Q: What is the target, and where does the binder sit?

A: It is a hemerythrin-like domain-containing protein from Alcaligenaceae. The site is mostly helical, with a polar, largely acidic stretch beside a hydrophobic patch. All structures and outcomes here are computed by structure prediction, not measured.

Q: The target sequence is: MEHQQSVQPDSAHWKQAPVAELVDFIVNRFHSGHREQLPELIRDARRVEYVHAGQPRCPVGLTEALEDFYQELESHMTKEERVLFPLLVVGRERDARMPISVMRFEHAYHADSLKAIQDLTGGVEPPAHACATWRRLYTNLQRFSQELGRHIQLENEVLFFNASQEAEGAHDA
The starting design, a 63-residue minibinder, is: MFEELLEFLERIFRRILEEAERNPGEDAELSDAIISIVMMLLFIVINLYFGWRRRRRRRRRRR

Predicted starting complex, target first:
């Protein structure tokens, strides 16, 4: 019995799963999660910036950065949900080639945005005297960053990779 | 306003995909062209909508 399961059985599973199942998983597991996480992050960031204004290490600009990021991520997920994923589900992989390229570019932009957030928060490390809200904000930022990384990896390395292979190998969808 | 346009284009897009799925091969070049046009319009409208929302929220830029 080969066990492997504390870590990454999902990647091998998803590489062979029907595209509709993978798309449903991404939407329900990651897109929905991000839509729940980001409003909470923004609320906590706003409170921290307000309460700790002028104090050392206050993450000035974090609320605005998170609001901008949420708008960009929502735009990105909307394009996937309303345009790209329907194309993939009905097997129109050749039509999906340009949208996939755009989504891959946006994924790189999201990684840059996460780096900017890291800079604003000093590596997401709370100062020694950070209050509970501040510590919770940074813990939740770290969790969000990890979830987004898994999300992007699954899309780039499984969903988009498989779709690109289908577009090259088959002419009819 | 943008939301209504987006929903309208999405409904058109879904109908076009359903029709192409139902009649594969028939007018394939026309179907590909129509799908590409509506897809590009959707991307443009989605980008404009979220860009407009971002500007409307009046980002607090303090320098």
């Amino acid at each position: 019995m080969e066990h492997q399961q504390s870590v990454q059985p999902d990647s091998a599973h998803w590489k062979q799963a029907p595209v509709a199942e993978l798309v449903d998983f991404i939407v329900n597991r990651f897109h929905s999660g991000h839509r729940e996480q980001l409003p909470e992050l923004i609320r906590d960031a706003r409170r921290v910036e307000y309460v700790h204004a002028g104090q050392p290490r206050c993450p000035v600009g974090l609320t605005e950065a998170l609001e901008d990021f949420y708008q960009e991520l929502e735009s990105h997920m909307t394009k996937e949900e309303r345009v790209l994923f329907p194309l993939l589900v009905v097997g129109r992989e050749r039509d999906a080639r340009m949208p996939i390229s755009v989504m891959r570019f946006e994924h790189a932009y999201h990684a840059d945005s996460l780096k900017a957030i890291q800079d604003l928060t000093g590596g997401v490390e709370p100062p020694a005297h950070a209050c509970a809200t501040w510590r919770r904000l940074y813990t939740n930022l770290q969790r969000f960053s990890q979830e987004l990384g898994r999300h992007i990896q699954l899309e780039n390395e499984v969903l988009f990779f498989n779709a690109s292979q289908e577009a090259e190998g088959a002419h009819d969808a | 306003m943008f939301e209504e346009l987006l929903e309208f284009l999405e409904r058109i897009f879904r109908r076009i995909l359903e029709e192409a799925e139902r009649n594969p091969g028939e007018d394939a070049e026309l179907s590909d062209a129509i799908i590409s046009i509506v897809m590009m319009l959707l991307f443009i409208v989605i980008n404009l909508y979220f860009g407009w929302r971002r500007r409307r929220r009046r980002r607090r830029r303090r320098r």
How do they meet?

A: Residues mentioned from 64 upward are the target's, and lower numbers are the binder's. The binder's first helix lies along R82 to V90. Its second runs from R92 and D95, past V83 and P99, to E67. Each round is compared with the reference, the best design so far.

Q: What does F13→H + M39→I do?

A: It is predicted to be harmless, and the reference stays. H13 keeps phenylalanine's contacts with V83 and L87 and adds hydrogen bonds to the target's backbone. I39 adds L87 and D95 to methionine's V83 and P99. Lost contacts elsewhere, including the D32–R92 salt bridge, may offset these gains.

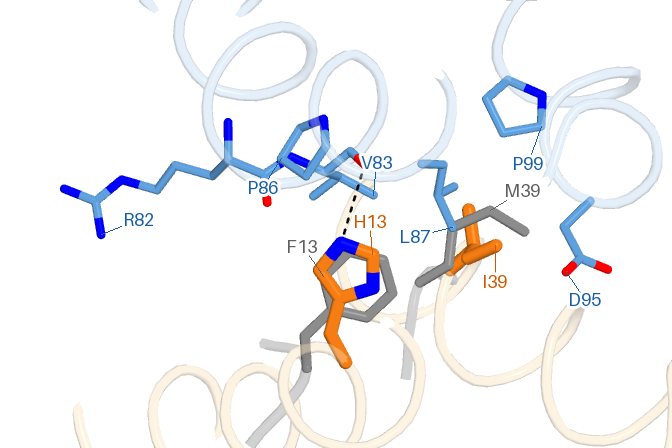
F13→H and M39→I near target R82, V83, L87 and P99, with old side chains gray, new ones orange and target residues blue. These views use one predicted model apiece and draw its polar contacts as dashes; the text follows the consensus of the predictions, so the two can differ.

Q: And F13→H + F50→K?

A: Predicted binding is much weaker. The binder shifts: H13 leaves V83 and L87 for S75 and K79, while K50 gives up phenylalanine's packing on E74, S75 and T78. Losing both phenylalanines may leave too little to hold the pose.

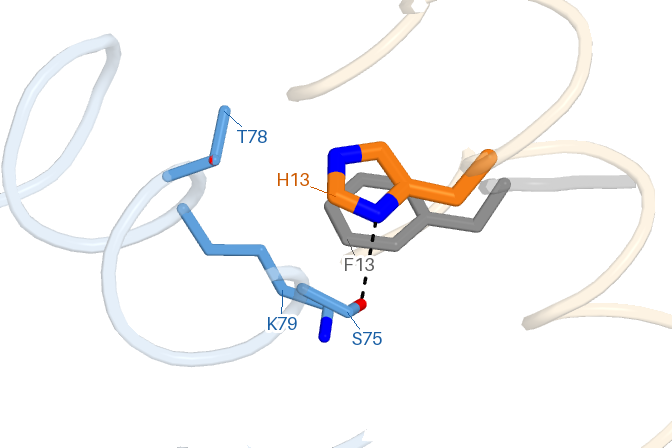
F13→H near target S75, T78 and K79, with the old binder overlaid on the new pose.

Q: What about E10→T + R14→L + F50→K?

A: This outperforms in silico and becomes the reference. T10 replaces a salt bridge to R82 with a hydrogen bond, and E7 now pairs with that arginine. L14 packs against P86, which R14 only grazed. With F13 in place, K50 lies along Q71 and S75 and forms a salt bridge with E72. Both leucine on proline and lysine beside an acid make chemical sense, but the credit cannot be divided.

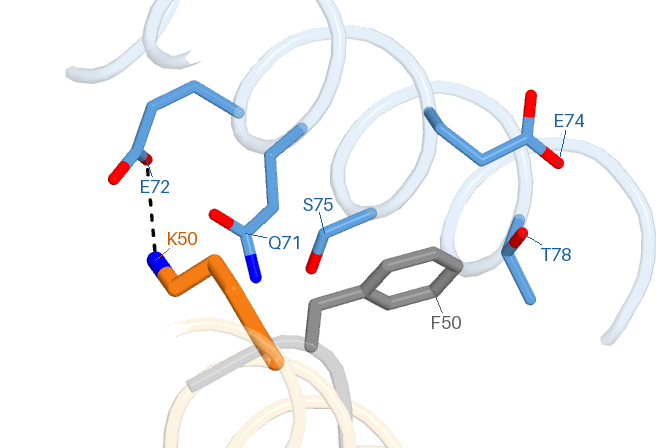
F50→K among target Q71, E72, E74, S75 and T78.

Q: How does T10→S + L14→A fare?

A: It underperforms badly in silico. S10 loses threonine's hold on R82, and A14 ends up at Q71, far from P86. The smaller side chains probably offer too little surface to seat the first helix.

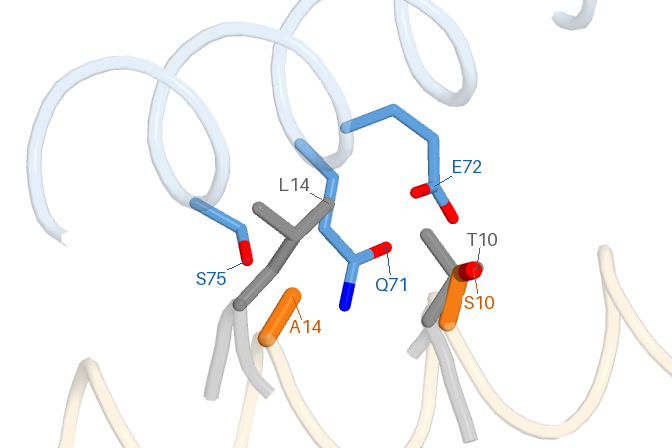
T10→S and L14→A with target Q71, E72 and S75, the old binder overlaid on the new pose.

Q: Next, L6→K + F43→L + R61→Q?

A: The set is predicted to be very harmful, and no reliable pose emerges. In the reference, L6 rests on R82, F43 nestles among K79, V83, P99, V102 and M103, and R61 pairs with E64. Lysine might repel R82 and leucine might underfill the pocket, but neither effect is isolated.

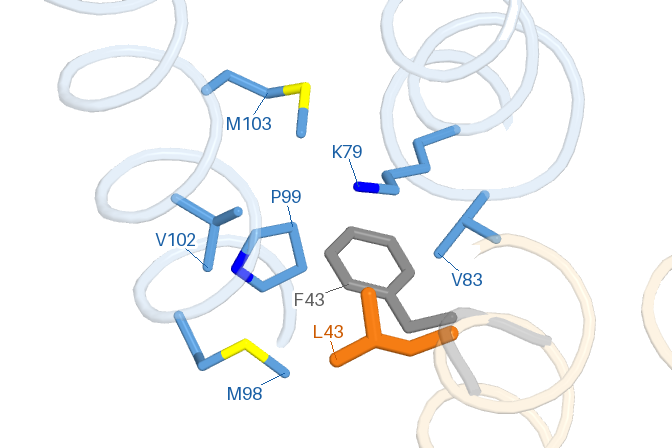
F43→L overlaid on the reference pose, near target K79, V83, P99, V102 and M103.

Q: What happens with L6→N + L42→Y?

A: Predicted binding is far weaker, with the placement uncertain. The leucines pack on R82 and V83 respectively. Asparagine offers less nonpolar surface, and tyrosine may be too bulky beside V83.

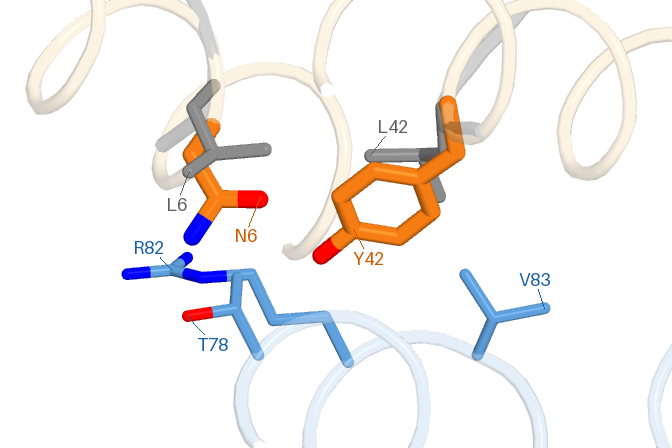
L6→N and L42→Y overlaid on the reference pose, near target T78, R82 and V83.

Q: And F13→E + L14→M?

A: The pair underperforms heavily in silico. In a different pose, E13 forms a salt bridge with K79 and M14 rests on S75, abandoning V83, L87 and P86. A charge probably suits that hydrophobic patch poorly.

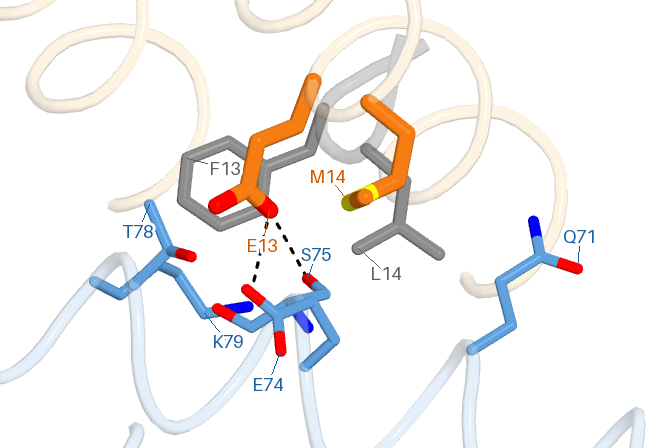
F13→E and L14→M near target S75, T78 and K79, with the old binder overlaid on the new pose.

Q: What comes of T10→Q + R54→H?

A: These substitutions are predicted to be very harmful. The T10 hydrogen bond to R82 and the R54 salt bridge to E72 vanish, and neither replacement finds a lasting partner. Histidine, shorter and mostly uncharged, is probably a poor stand-in for arginine here.

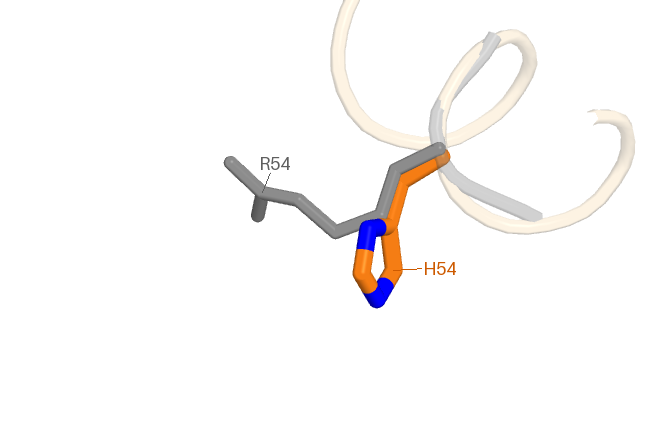
R54→H with the old binder overlaid on the new pose and no target residue near enough to draw.

Q: How about F13→E + I35→L + F43→M?

A: Predicted binding is much weaker, and the pose is unresolved. Both aromatic rings leave the hydrophobic patch, a plausible cause, though I35, which packs on R92 and D95, changes too.

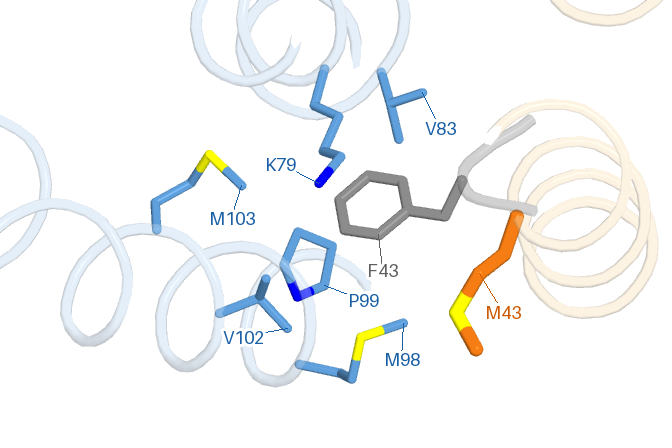
F43→M overlaid on the reference pose, near target K79, V83, P99, V102 and M103.

Q: And I35→L + K50→N + R61→E?

A: It underperforms in silico. L35 keeps R92 but loses D95. N50 trades the E72 salt bridge for a hydrogen bond, and E61 gives up the E64 pairing and sits near the like-charged E67. This acidic stretch seems to prefer positive partners.

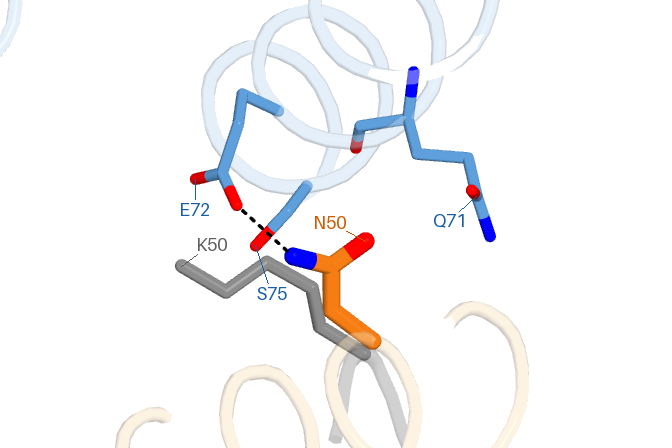
K50→N beside target Q71, E72 and S75.

Q: What does F43→Y + R53→V do?

A: Predicted binding is far weaker. Y43 is out of phenylalanine's pocket and only brushes M98, and the binder's L17 and E21 lose their packing too. R53 only skims Q71 and E74 in the reference, so suspicion falls on tyrosine's hydroxyl, though that is an inference.

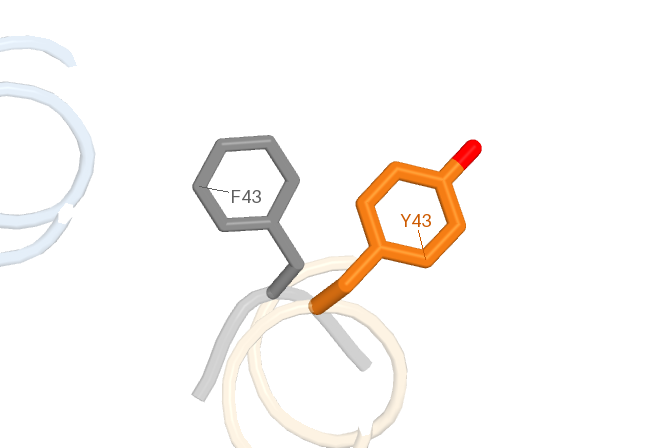
F43→Y with the old binder overlaid on the new pose and no target residue near enough to draw.

Q: Then E21→R + D32→L?

A: The change is predicted to be very harmful, leaving no dependable pose. In the reference, E21 packs on V90 and D32 pairs with R92, despite lying near the acidic D95. Removing both acids and adding an arginine may make the approach to R92 unfavorable.

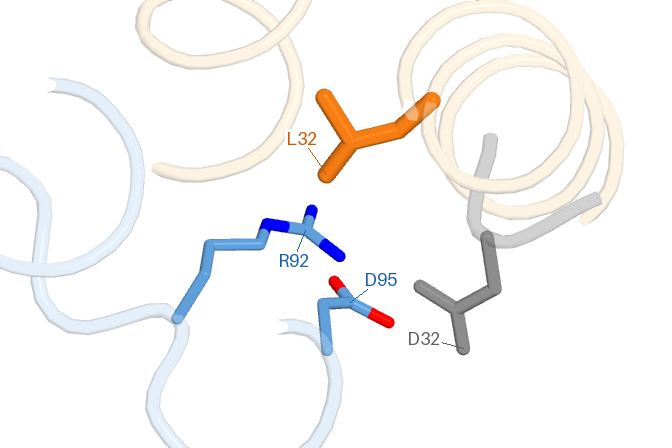
D32→L overlaid on the reference pose, beside target R92 and D95.

Q: What about F43→Q + R61→Q?

A: It underperforms severely in silico, without a settled placement. Glutamine is a polar replacement for the ring against V83, P99 and V102, and it cannot form R61's salt bridge with E64. Either loss could contribute.

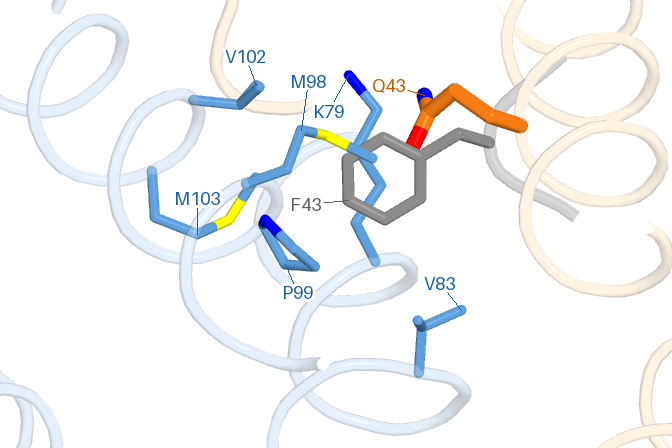
F43→Q overlaid on the reference pose, near target V83, P99, V102 and M103.

Q: And F43→L + I46→Q + R53→T?

A: Predicted binding is much weaker, and the binder's position is again unclear. Besides the F43 ring, this removes isoleucine's packing on S75, T78 and K79. Thinning adjacent turns of the helix may undermine the center of the interface.

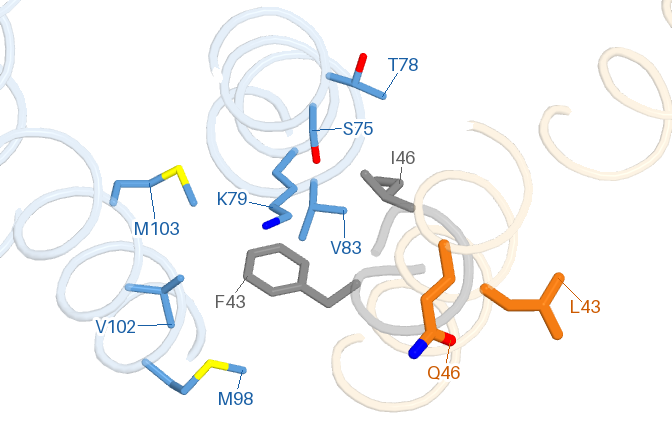
F43→L and I46→Q overlaid on the reference pose, near target S75, T78, K79 and V83.

Q: How does L6→I + M39→I fare?

A: Predicted binding is stronger, and this becomes the reference. I6 packs on R82 as leucine does. I39 keeps V83 and exchanges P99 for L87, where a compact, branched side chain may fit better. M39→I also appears in the first round without a net gain, so it cannot claim the credit alone.

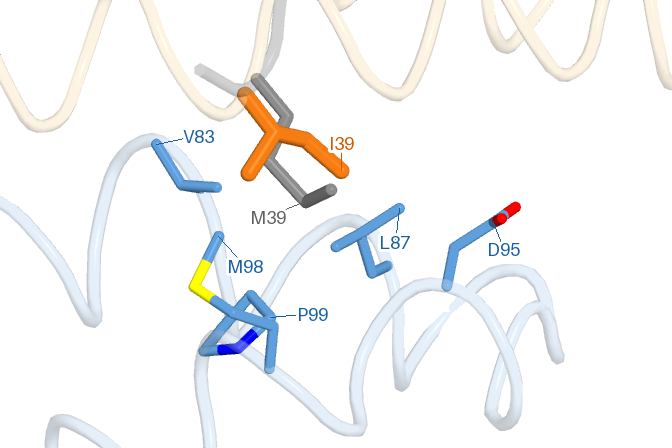
M39→I among target V83, L87 and P99.

Q: What about L17→I + A28→P?

A: It is predicted to be harmless but no better, so it is not kept. I17 holds P86 and swaps L87 for V90 and R92, apparently an even trade. Position 28 has no steady contact either way, and new E21–R92 and R58–E64 salt bridges bring no evident benefit.

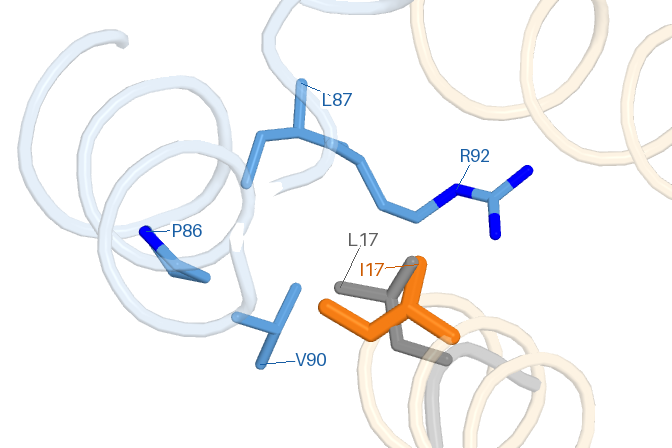
L17→I near target P86, L87, V90 and R92.

Q: Which design is best overall?

A: The one carrying L6→I + E10→T + R14→L + M39→I + F50→K. It outperforms the start in silico, with a confidently predicted interface.

Its sequence is: MFEELIEFLTRIFLRILEEAERNPGEDAELSDAIISIVIMLLFIVINLYKGWRRRRRRRRRRR

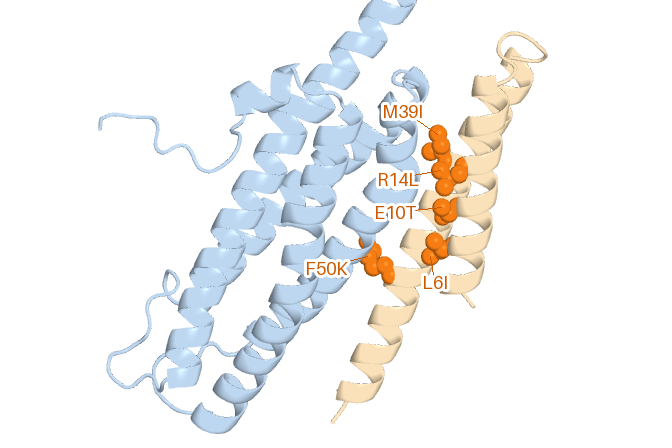
The final complex, with the target pale blue, the binder pale orange and side chains that differ from the start as orange spheres.

Q: What does this target want from a binder?

A: The predictions favor a hydrophobic center with matched charges at its edges. Phenylalanine at 43 fills the pocket by V83, P99, V102 and M103, and every variant replacing it fares much worse, though always alongside other substitutions. F13, I39 and L42 cover the V83 and L87 patch, leucines at 14 and 17 meet P86, and I46 rests by T78.

Around R82, the favored design has isoleucine at 6, an acid at 7 and threonine at 10. D32 pairs with R92, while K50, R54, R57, R58 and R61 answer the acids from E64 to E72.

The predictions argue against charged or polar replacements at 6, 43 and 46, an acid at 13, shrinking 10 and 14 together, stripping the acids near R92, and removing positive charge opposite the acidic stretch.